The starting design was a 76-residue helical minibinder set against the bacterial nucleoid-associated protein COX41_03405.

Target sequence: MFDKMKQLMEMQKKMQEMKRELDNTNFEIASSDGLVKITMNGAQEVKDIIIQAGIQGLEKATLEKALKDAYNRAIKRSHELAAQKMKDITGFNIPGWL

Starting binder: DDDSEEVREEVEKFLRDADEALEALKEAGDVLGLIALFDHVANSTISLMMNSNGTEEDEDELIDMLKKIRKAIVEQ

A model of the two together, with the target as the first chain:
């Protein structure tokens, strides 16, 4: 019992540390045309959105496309970040979990 | 006995729900959701162990679910 519970709590602690690292890791991603930049963390919280050009003469459809592109790119990057952080902790062994 | 059977039924329902969530999260590639699911199942397993509410079989099945979730996270 104590060995099983200790191993479980150690793995849970590592998962919580990974979650905390994702919360605290920000990244920036831009749309392919460079028009929109999104700052997001590894937990997929949008921290900021910047339209990098002046908006006078900017068509609504162009901006909407750039926002969609930037957001989808940011989500993809958040998944890549989470996968990288998980690789960093998979070297810690708990006997019987591998 | 009736109390042991009731706990077993609740564990079985919990495991079915967790497995359904696991498969949906794997399909979505949602690593953050998988981590949250792991934490949720881990909390329930710890509670069961601390309160001596279930059998060794109940504990082992919950631990096996946790191993499944961890494997899914690593494979993403």
């Amino acid at each position: 019992m104590f060995d099983k519970m200790k191993q479980l709590m150690e793995m849970q602690k590592k998962m919580q540390e990974m979650k905390r690292e994702l919360d605290n890791t920000n990244f920036e991603i831009a749309s392919s045309d460079g028009l929109v930049k999104i700052t997001m963390n590894g937990a997929q919280e949008v921290k900021d959105i910047i339209i990098q050009a002046g908006i006078q003469g900017l068509e609504k459809a162009t901006l909407e496309k750039a926002l969609k592109d930037a957001y989808n790119r940011a989500i993809k990057r958040s998944h890549e970040l989470a996968a990288q952080k998980m690789k960093d902790i998979t070297g810690f062994n708990i006997p019987g979990w591998l | 006995d009736d109390d042991s059977e009731e706990v077993r039924e609740e564990v079985e329902k919990f495991l079915r729900d967790a497995d359904e969530a696991l498969e949906a999260l794997k399909e979505a590639g949602d690593v953050l959701g998988l981590i949250a699911l792991f934490d949720h199942v881990a909390n329930s397993t710890i509670s069961l162990m601390m309160n001596s509410n279930g059998t060794e079989e109940d504990e082992d099945e919950l631990i096996d679910m946790l191993k499944k979730i961890r494997k899914a996270i690593v494979e993403q």

The binder's second helix lay along a methionine-rich helix of the target, meeting Met5, Leu8, Met11 and Met15 and hydrogen bonding to Gln12 and Gln16. Its third helix reached the target's Met86 and Trp97 and formed a salt bridge to Lys4. Every structure and outcome here came from computational prediction, with nothing measured. Each mutant was built on, and compared with, the best design so far, called the working design.

The first mutant changed binder leucine 66 to lysine and isoleucine 73 to valine, both in the third helix. The leucine had touched target Leu8 and Trp97, the isoleucine Met15 and Met86. The pair was predicted to destabilize the complex severely, and no reliable binding arrangement emerged. Burying a charge among nonpolar groups was a plausible cause, although the swaps were not separated.

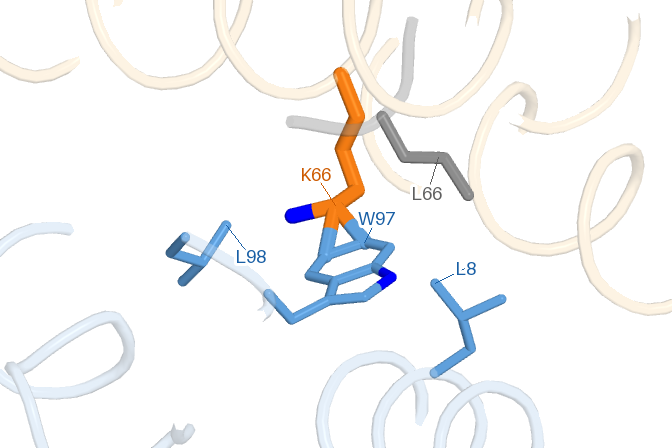
Leucine 66 to lysine, with the old side chain gray, the new one orange, and target Leu8, Trp97 and Leu98 blue. These views use one predicted model apiece and draw its polar contacts as dashes; a bond that most other predictions lack is treated as absent in the text.

Near the end of that helix, valine 74, which rested on target Thr90, was changed to isoleucine. The modelled interface held level. The longer side chain only grazed target Met86, apparently adding little, and the swap was not kept.

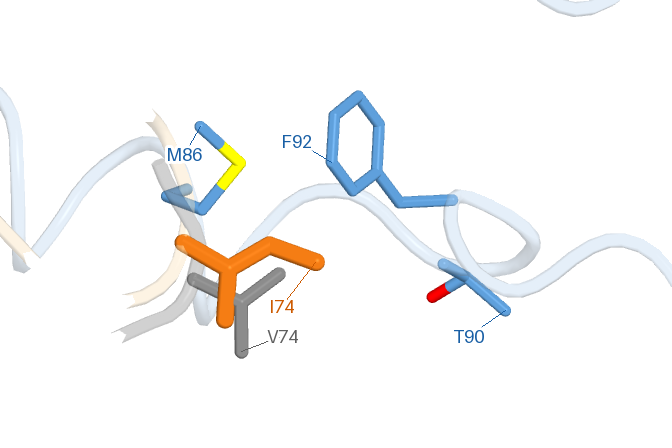
Valine 74 to isoleucine, beside target Met86, Thr90 and Phe92.

In the second helix, aspartate 39 to tyrosine replaced a residue that hydrogen bonded to target Gln12 and Gln16. The result was a predicted loss. Tyrosine lay against both glutamines but bonded only to Gln16, and contacts shifted elsewhere, suggesting that the bulky ring fitted this polar patch poorly.

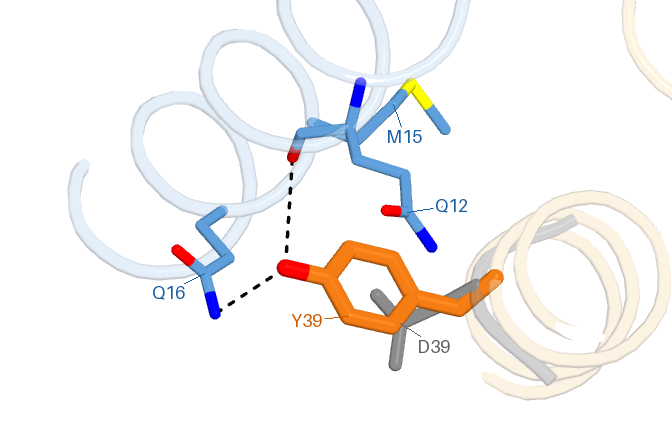
Aspartate 39 to tyrosine, with target Gln12, Met15 and Gln16.

Another mutant paired isoleucine 63 to phenylalanine with isoleucine 73 to valine. In the third helix, the former had touched target Lys4, the latter Met15 and Met86. The combination was predicted to be tolerated, without benefit. The ring also reached target Leu8 and Leu98 while valine kept both partners, so wider contact alone did not displace the working design.

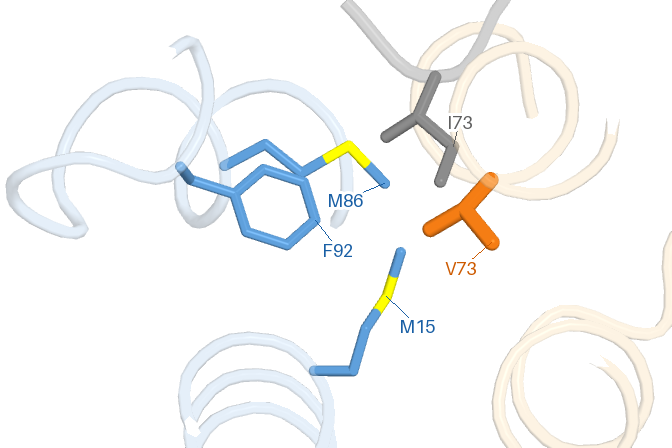
Isoleucine 73 to valine, near target Met15, Met86 and Phe92.

Glycine 29 to asparagine came with arginine 70 to tryptophan. The glycine, in a loop, had hydrogen bonded through its backbone to target His79, while the third-helix arginine lay on Met11, Met15 and Trp97. Predicted stability was essentially unchanged. The backbone bond, which needs no particular side chain, survived. Tryptophan spread onto target Met86, Ile89 and Leu98 as well, with no evident reward.

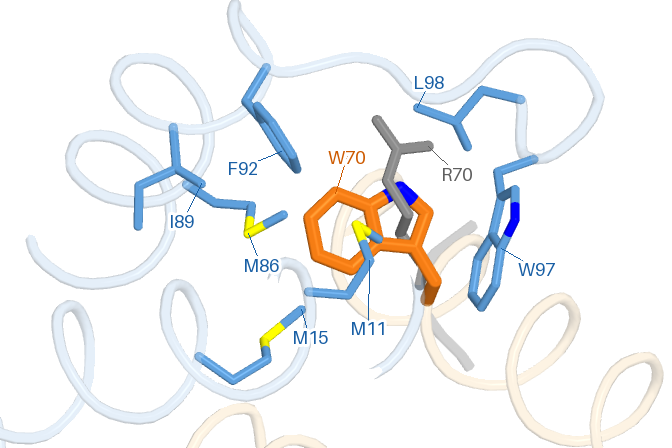
Arginine 70 to tryptophan, among target residues including Met11, Met15, Met86 and Trp97.

Glutamate 56 to histidine altered a third-helix residue with no stable target contact, and was joined by isoleucine 73 to valine, facing target Met15 and Met86. The modelled interface deteriorated. Histidine found no lasting partner and valine kept both methionines, so the local contacts offered no explanation. Elsewhere, binder Lys67 lost its hydrogen bond to the backbone of target Gly96.

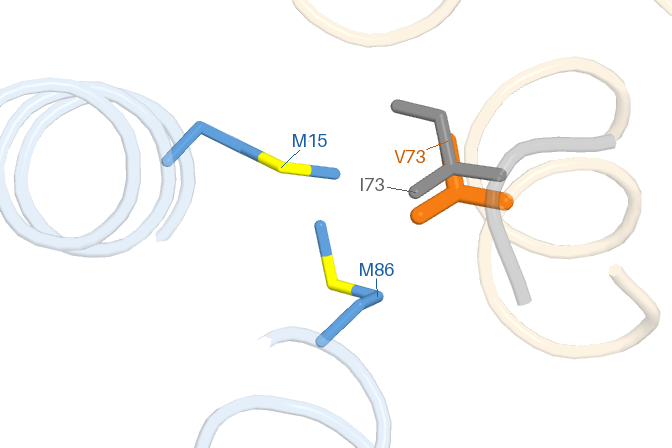
Isoleucine 73 to valine, with target Met15 and Met86.

Aspartate 39 to glutamate and threonine 45 to serine were tried together in the second helix. The aspartate had bonded to target Gln12 and Gln16, and the threonine had leaned on Leu8. This mutant was predicted to stabilize the complex and became the working design, carrying both swaps forward. Glutamate formed a salt bridge with target Lys19, while serine only brushed Leu8. The longer acid's reach to a positive charge may have helped, but neither swap was tested alone. Several other binder residues also changed partners.

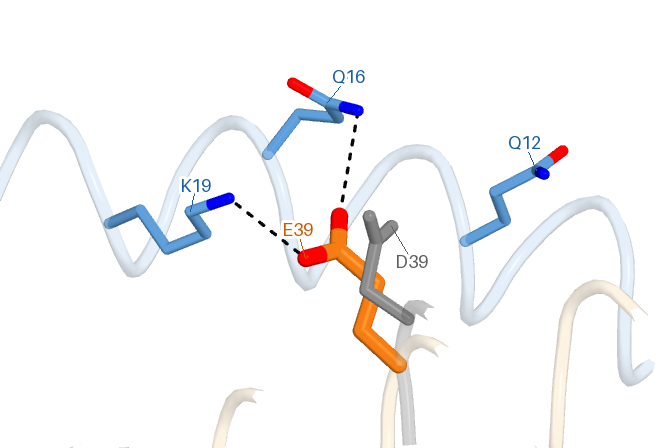
Aspartate 39 to glutamate, with target Gln12, Gln16 and Lys19.

On this background came isoleucine 35 to phenylalanine and phenylalanine 38 to leucine, also in the second helix. The isoleucine had touched target Met18, and the phenylalanine Met11, Met15, Met86 and Trp97. The exchange was expected neither to help nor to hurt. The new ring covered target Met15, Met18, Met86 and Phe92, while leucine met Met11, Met15 and Phe92. Bulk gained at one position may have offset bulk lost at the other.

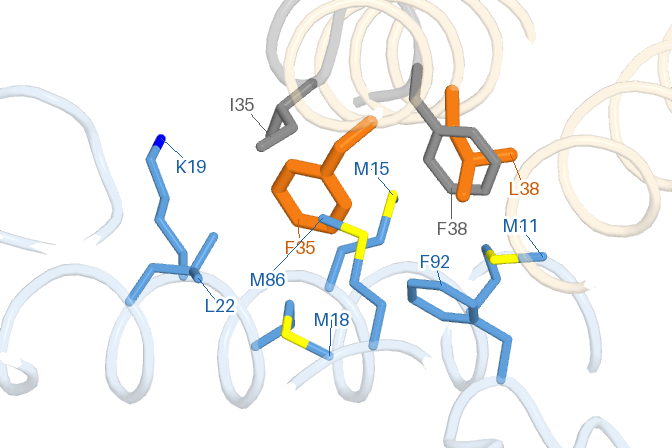
Isoleucine 35 to phenylalanine and phenylalanine 38 to leucine, amid target residues including Met11, Met15, Met18 and Phe92.

Leucine 32 to lysine was combined with leucine 66 to phenylalanine. The first leucine, early in the second helix, had touched the target loop at Ala43 and Gln44, and the other had touched Trp97. Together the swaps were predicted to be damaging. Lysine retained only Gln44, and phenylalanine added target Leu8 while binder Met49 lost it. Either a charge at the loop or crowding by the ring could have been responsible.

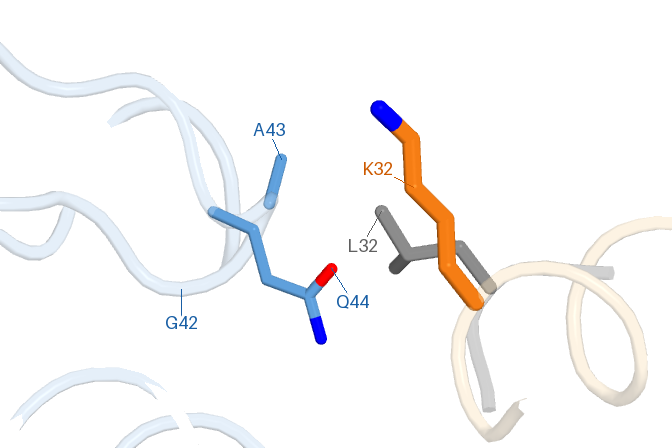
Leucine 32 to lysine, beside target Gly42, Ala43 and Gln44.

Valine 74 to glutamine replaced a side chain that now rested on target Lys87. This swap was expected to hurt. Glutamine skimmed target Met86, Lys87, Thr90 and Leu98 without settling on any, perhaps because a flexible polar group packed less well than compact valine.

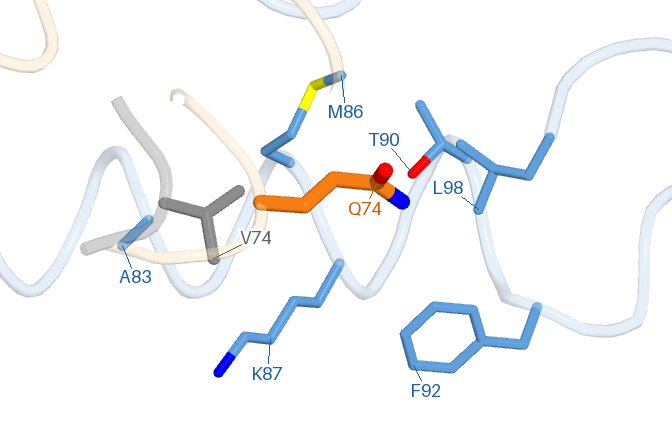
Valine 74 to glutamine, with target Met86, Lys87, Thr90 and Leu98.

The next mutant changed isoleucine 35 to serine and arginine 70 to glutamate. The isoleucine had contacted target Met18, while the arginine lay against Met86 and hydrogen bonded to Thr90. A predicted loss followed. Serine touched target Met15 instead, and glutamate stayed against Met86 and Thr90 without the bond. Less nonpolar surface, or an acid beside methionine, might account for it.

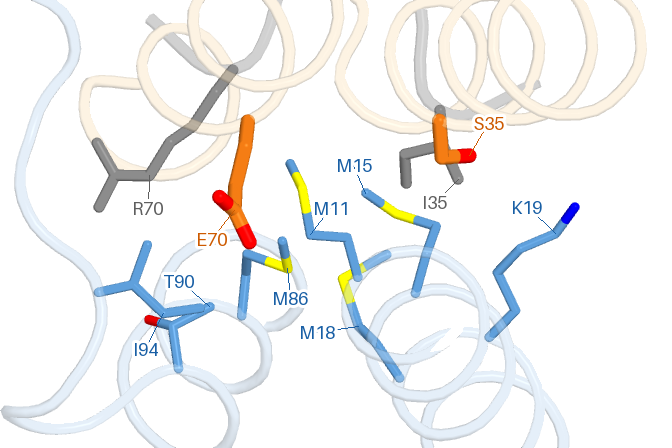
Arginine 70 to glutamate and isoleucine 35 to serine, near target Met15, Met18, Met86 and Thr90.

In the third helix, lysine 67 to arginine accompanied lysine 71 to arginine. The former had just brushed target Trp97, and the latter had no consistent partner. The prediction hardly moved. Binder Arg67 bonded to the backbone of target Trp97 and lay against it and Leu98, while binder Arg71 stayed free. Hydrogen bonds compete with water, which may be why this one brought no clear gain.

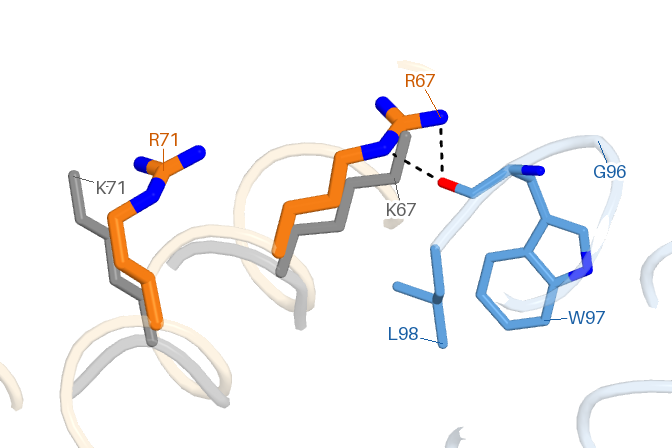
Lysine 67 to arginine and lysine 71 to arginine, with target Gly96, Trp97 and Leu98.

Leucine 66 to serine was tested alone, replacing a side chain in contact with target Trp97. It was predicted to destabilize the complex. Serine made only glancing contact with target Leu8 and Met11, suggesting that a small polar residue left this hydrophobic site underfilled.

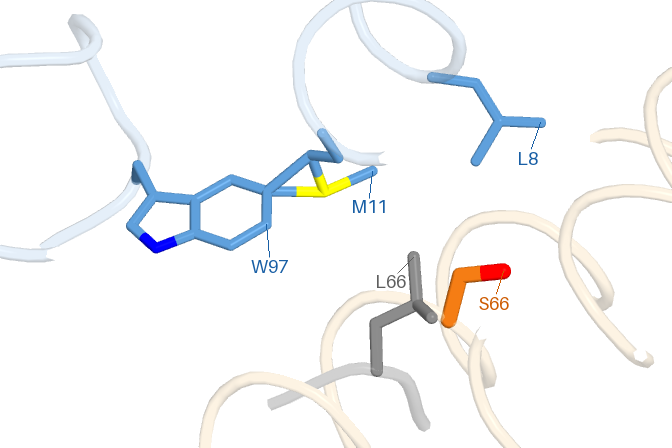
Leucine 66 to serine, with target Leu8, Met11 and Trp97.

Leucine 32 to methionine revisited the contact with target Ala43 and Gln44. The swap was predicted to be tolerated but was not adopted. Methionine held only Ala43, so another nonpolar side chain of similar size seemed sufficient at this loop.

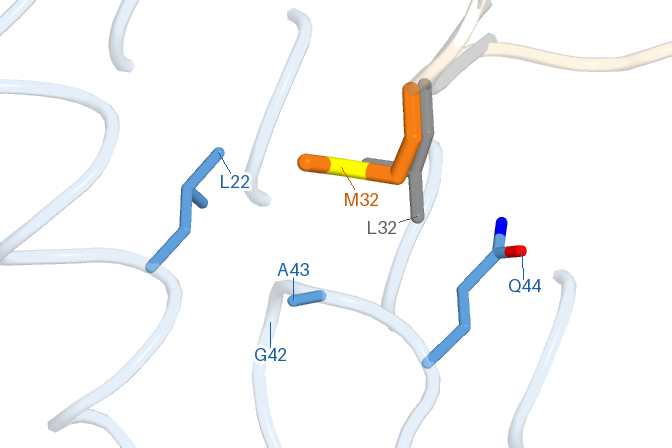
Leucine 32 to methionine, near target Leu22, Gly42, Ala43 and Gln44.

Leucine 66 to tyrosine and valine 74 to methionine replaced residues touching target Trp97 and Lys87, respectively. The modelled interface deteriorated with this pair. Tyrosine traded Trp97 for target Leu8, and methionine reached Met86 as well as Lys87. A poor fit for the ring would agree with the other mutants at position 66, though the methionine could have contributed.

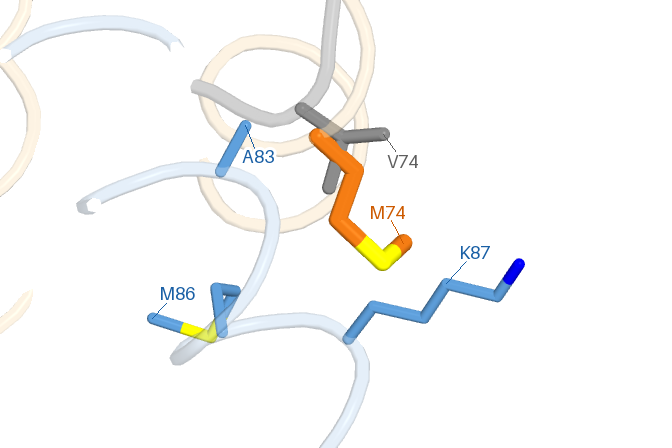
Valine 74 to methionine, beside target Ala83, Met86 and Lys87.

Isoleucine 63 to phenylalanine was then tried by itself, where the isoleucine now touched target Leu8 and Trp97. There was no appreciable predicted gain or loss. The ring kept Leu8 and exchanged Trp97 for target Lys4, implying room for either hydrophobic shape.

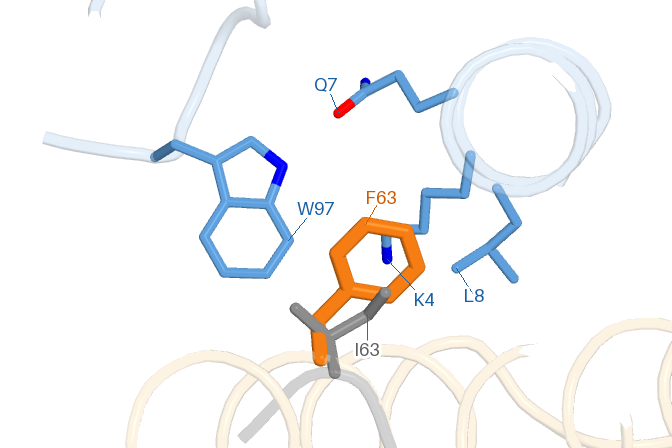
Isoleucine 63 to phenylalanine, with target Lys4, Gln7, Leu8 and Trp97.

Arginine 70 to alanine shortened the side chain that lay on target Met86 and Thr90 and hydrogen bonded to the latter. The predicted gain was large, and this mutant became the working design. Alanine sat against target Met86 and Trp97, while binder Ile35 and Glu39 gained packing against target Lys19. Removing a long, charged side chain may have let the helices settle better. Size probably mattered too, since tryptophan had brought no gain, though it was tried with another swap on an earlier background.

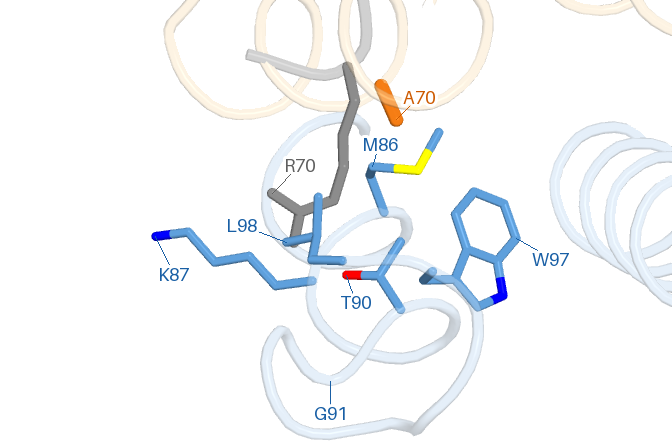
Arginine 70 to alanine, among target residues including Met86, Thr90 and Trp97.

The best design overall carried aspartate 39 to glutamate, threonine 45 to serine and arginine 70 to alanine. Its interface was modelled with confidence and predicted to be far better than the starting one.

Final binder: DDDSEEVREEVEKFLRDADEALEALKEAGDVLGLIALFEHVANSSISLMMNSNGTEEDEDELIDMLKKIAKAIVEQ

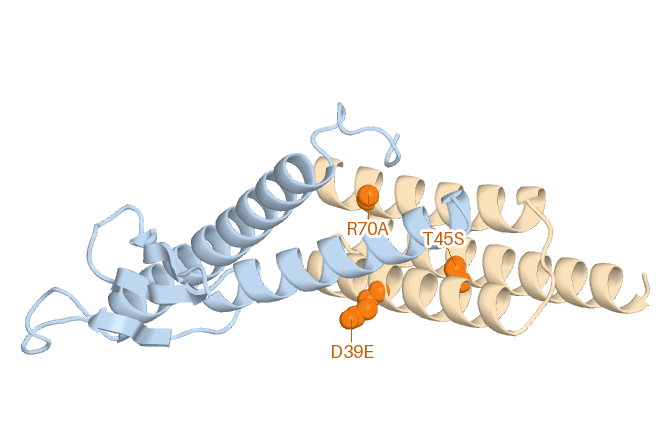
The final complex, with the target pale blue, the binder pale orange, and binder Glu39, Ser45 and Ala70 as orange spheres.

Against this target, the predictions favored a largely nonpolar face spread over two helices. Binder Leu32 met the target loop at Ala43, while binder Ile35, Phe38, Ile46, Met49 and Met50 covered the target's methionine-rich helix. Binder Ile63 and Leu66 joined them, and binder Ile73 and Val74 met target Met86. Polar pairs completed the interface: binder Glu39 with target Lys19, binder Asn43 with target Gln12, and binder Asp60 with target Lys4.

The clearest predicted preference on the binder was for small, uncharged alanine at position 70, followed by glutamate at 39 together with serine at 45. Leucine was best retained at 66, where every mutant that replaced it fared worse, although only serine was tested alone. The predictions also argued against tyrosine at 39 and glutamine at 74 and, less certainly, against lysine at 32 or serine at 35. Larger hydrophobic residues were often tolerated, but their added contacts brought no predicted advantage.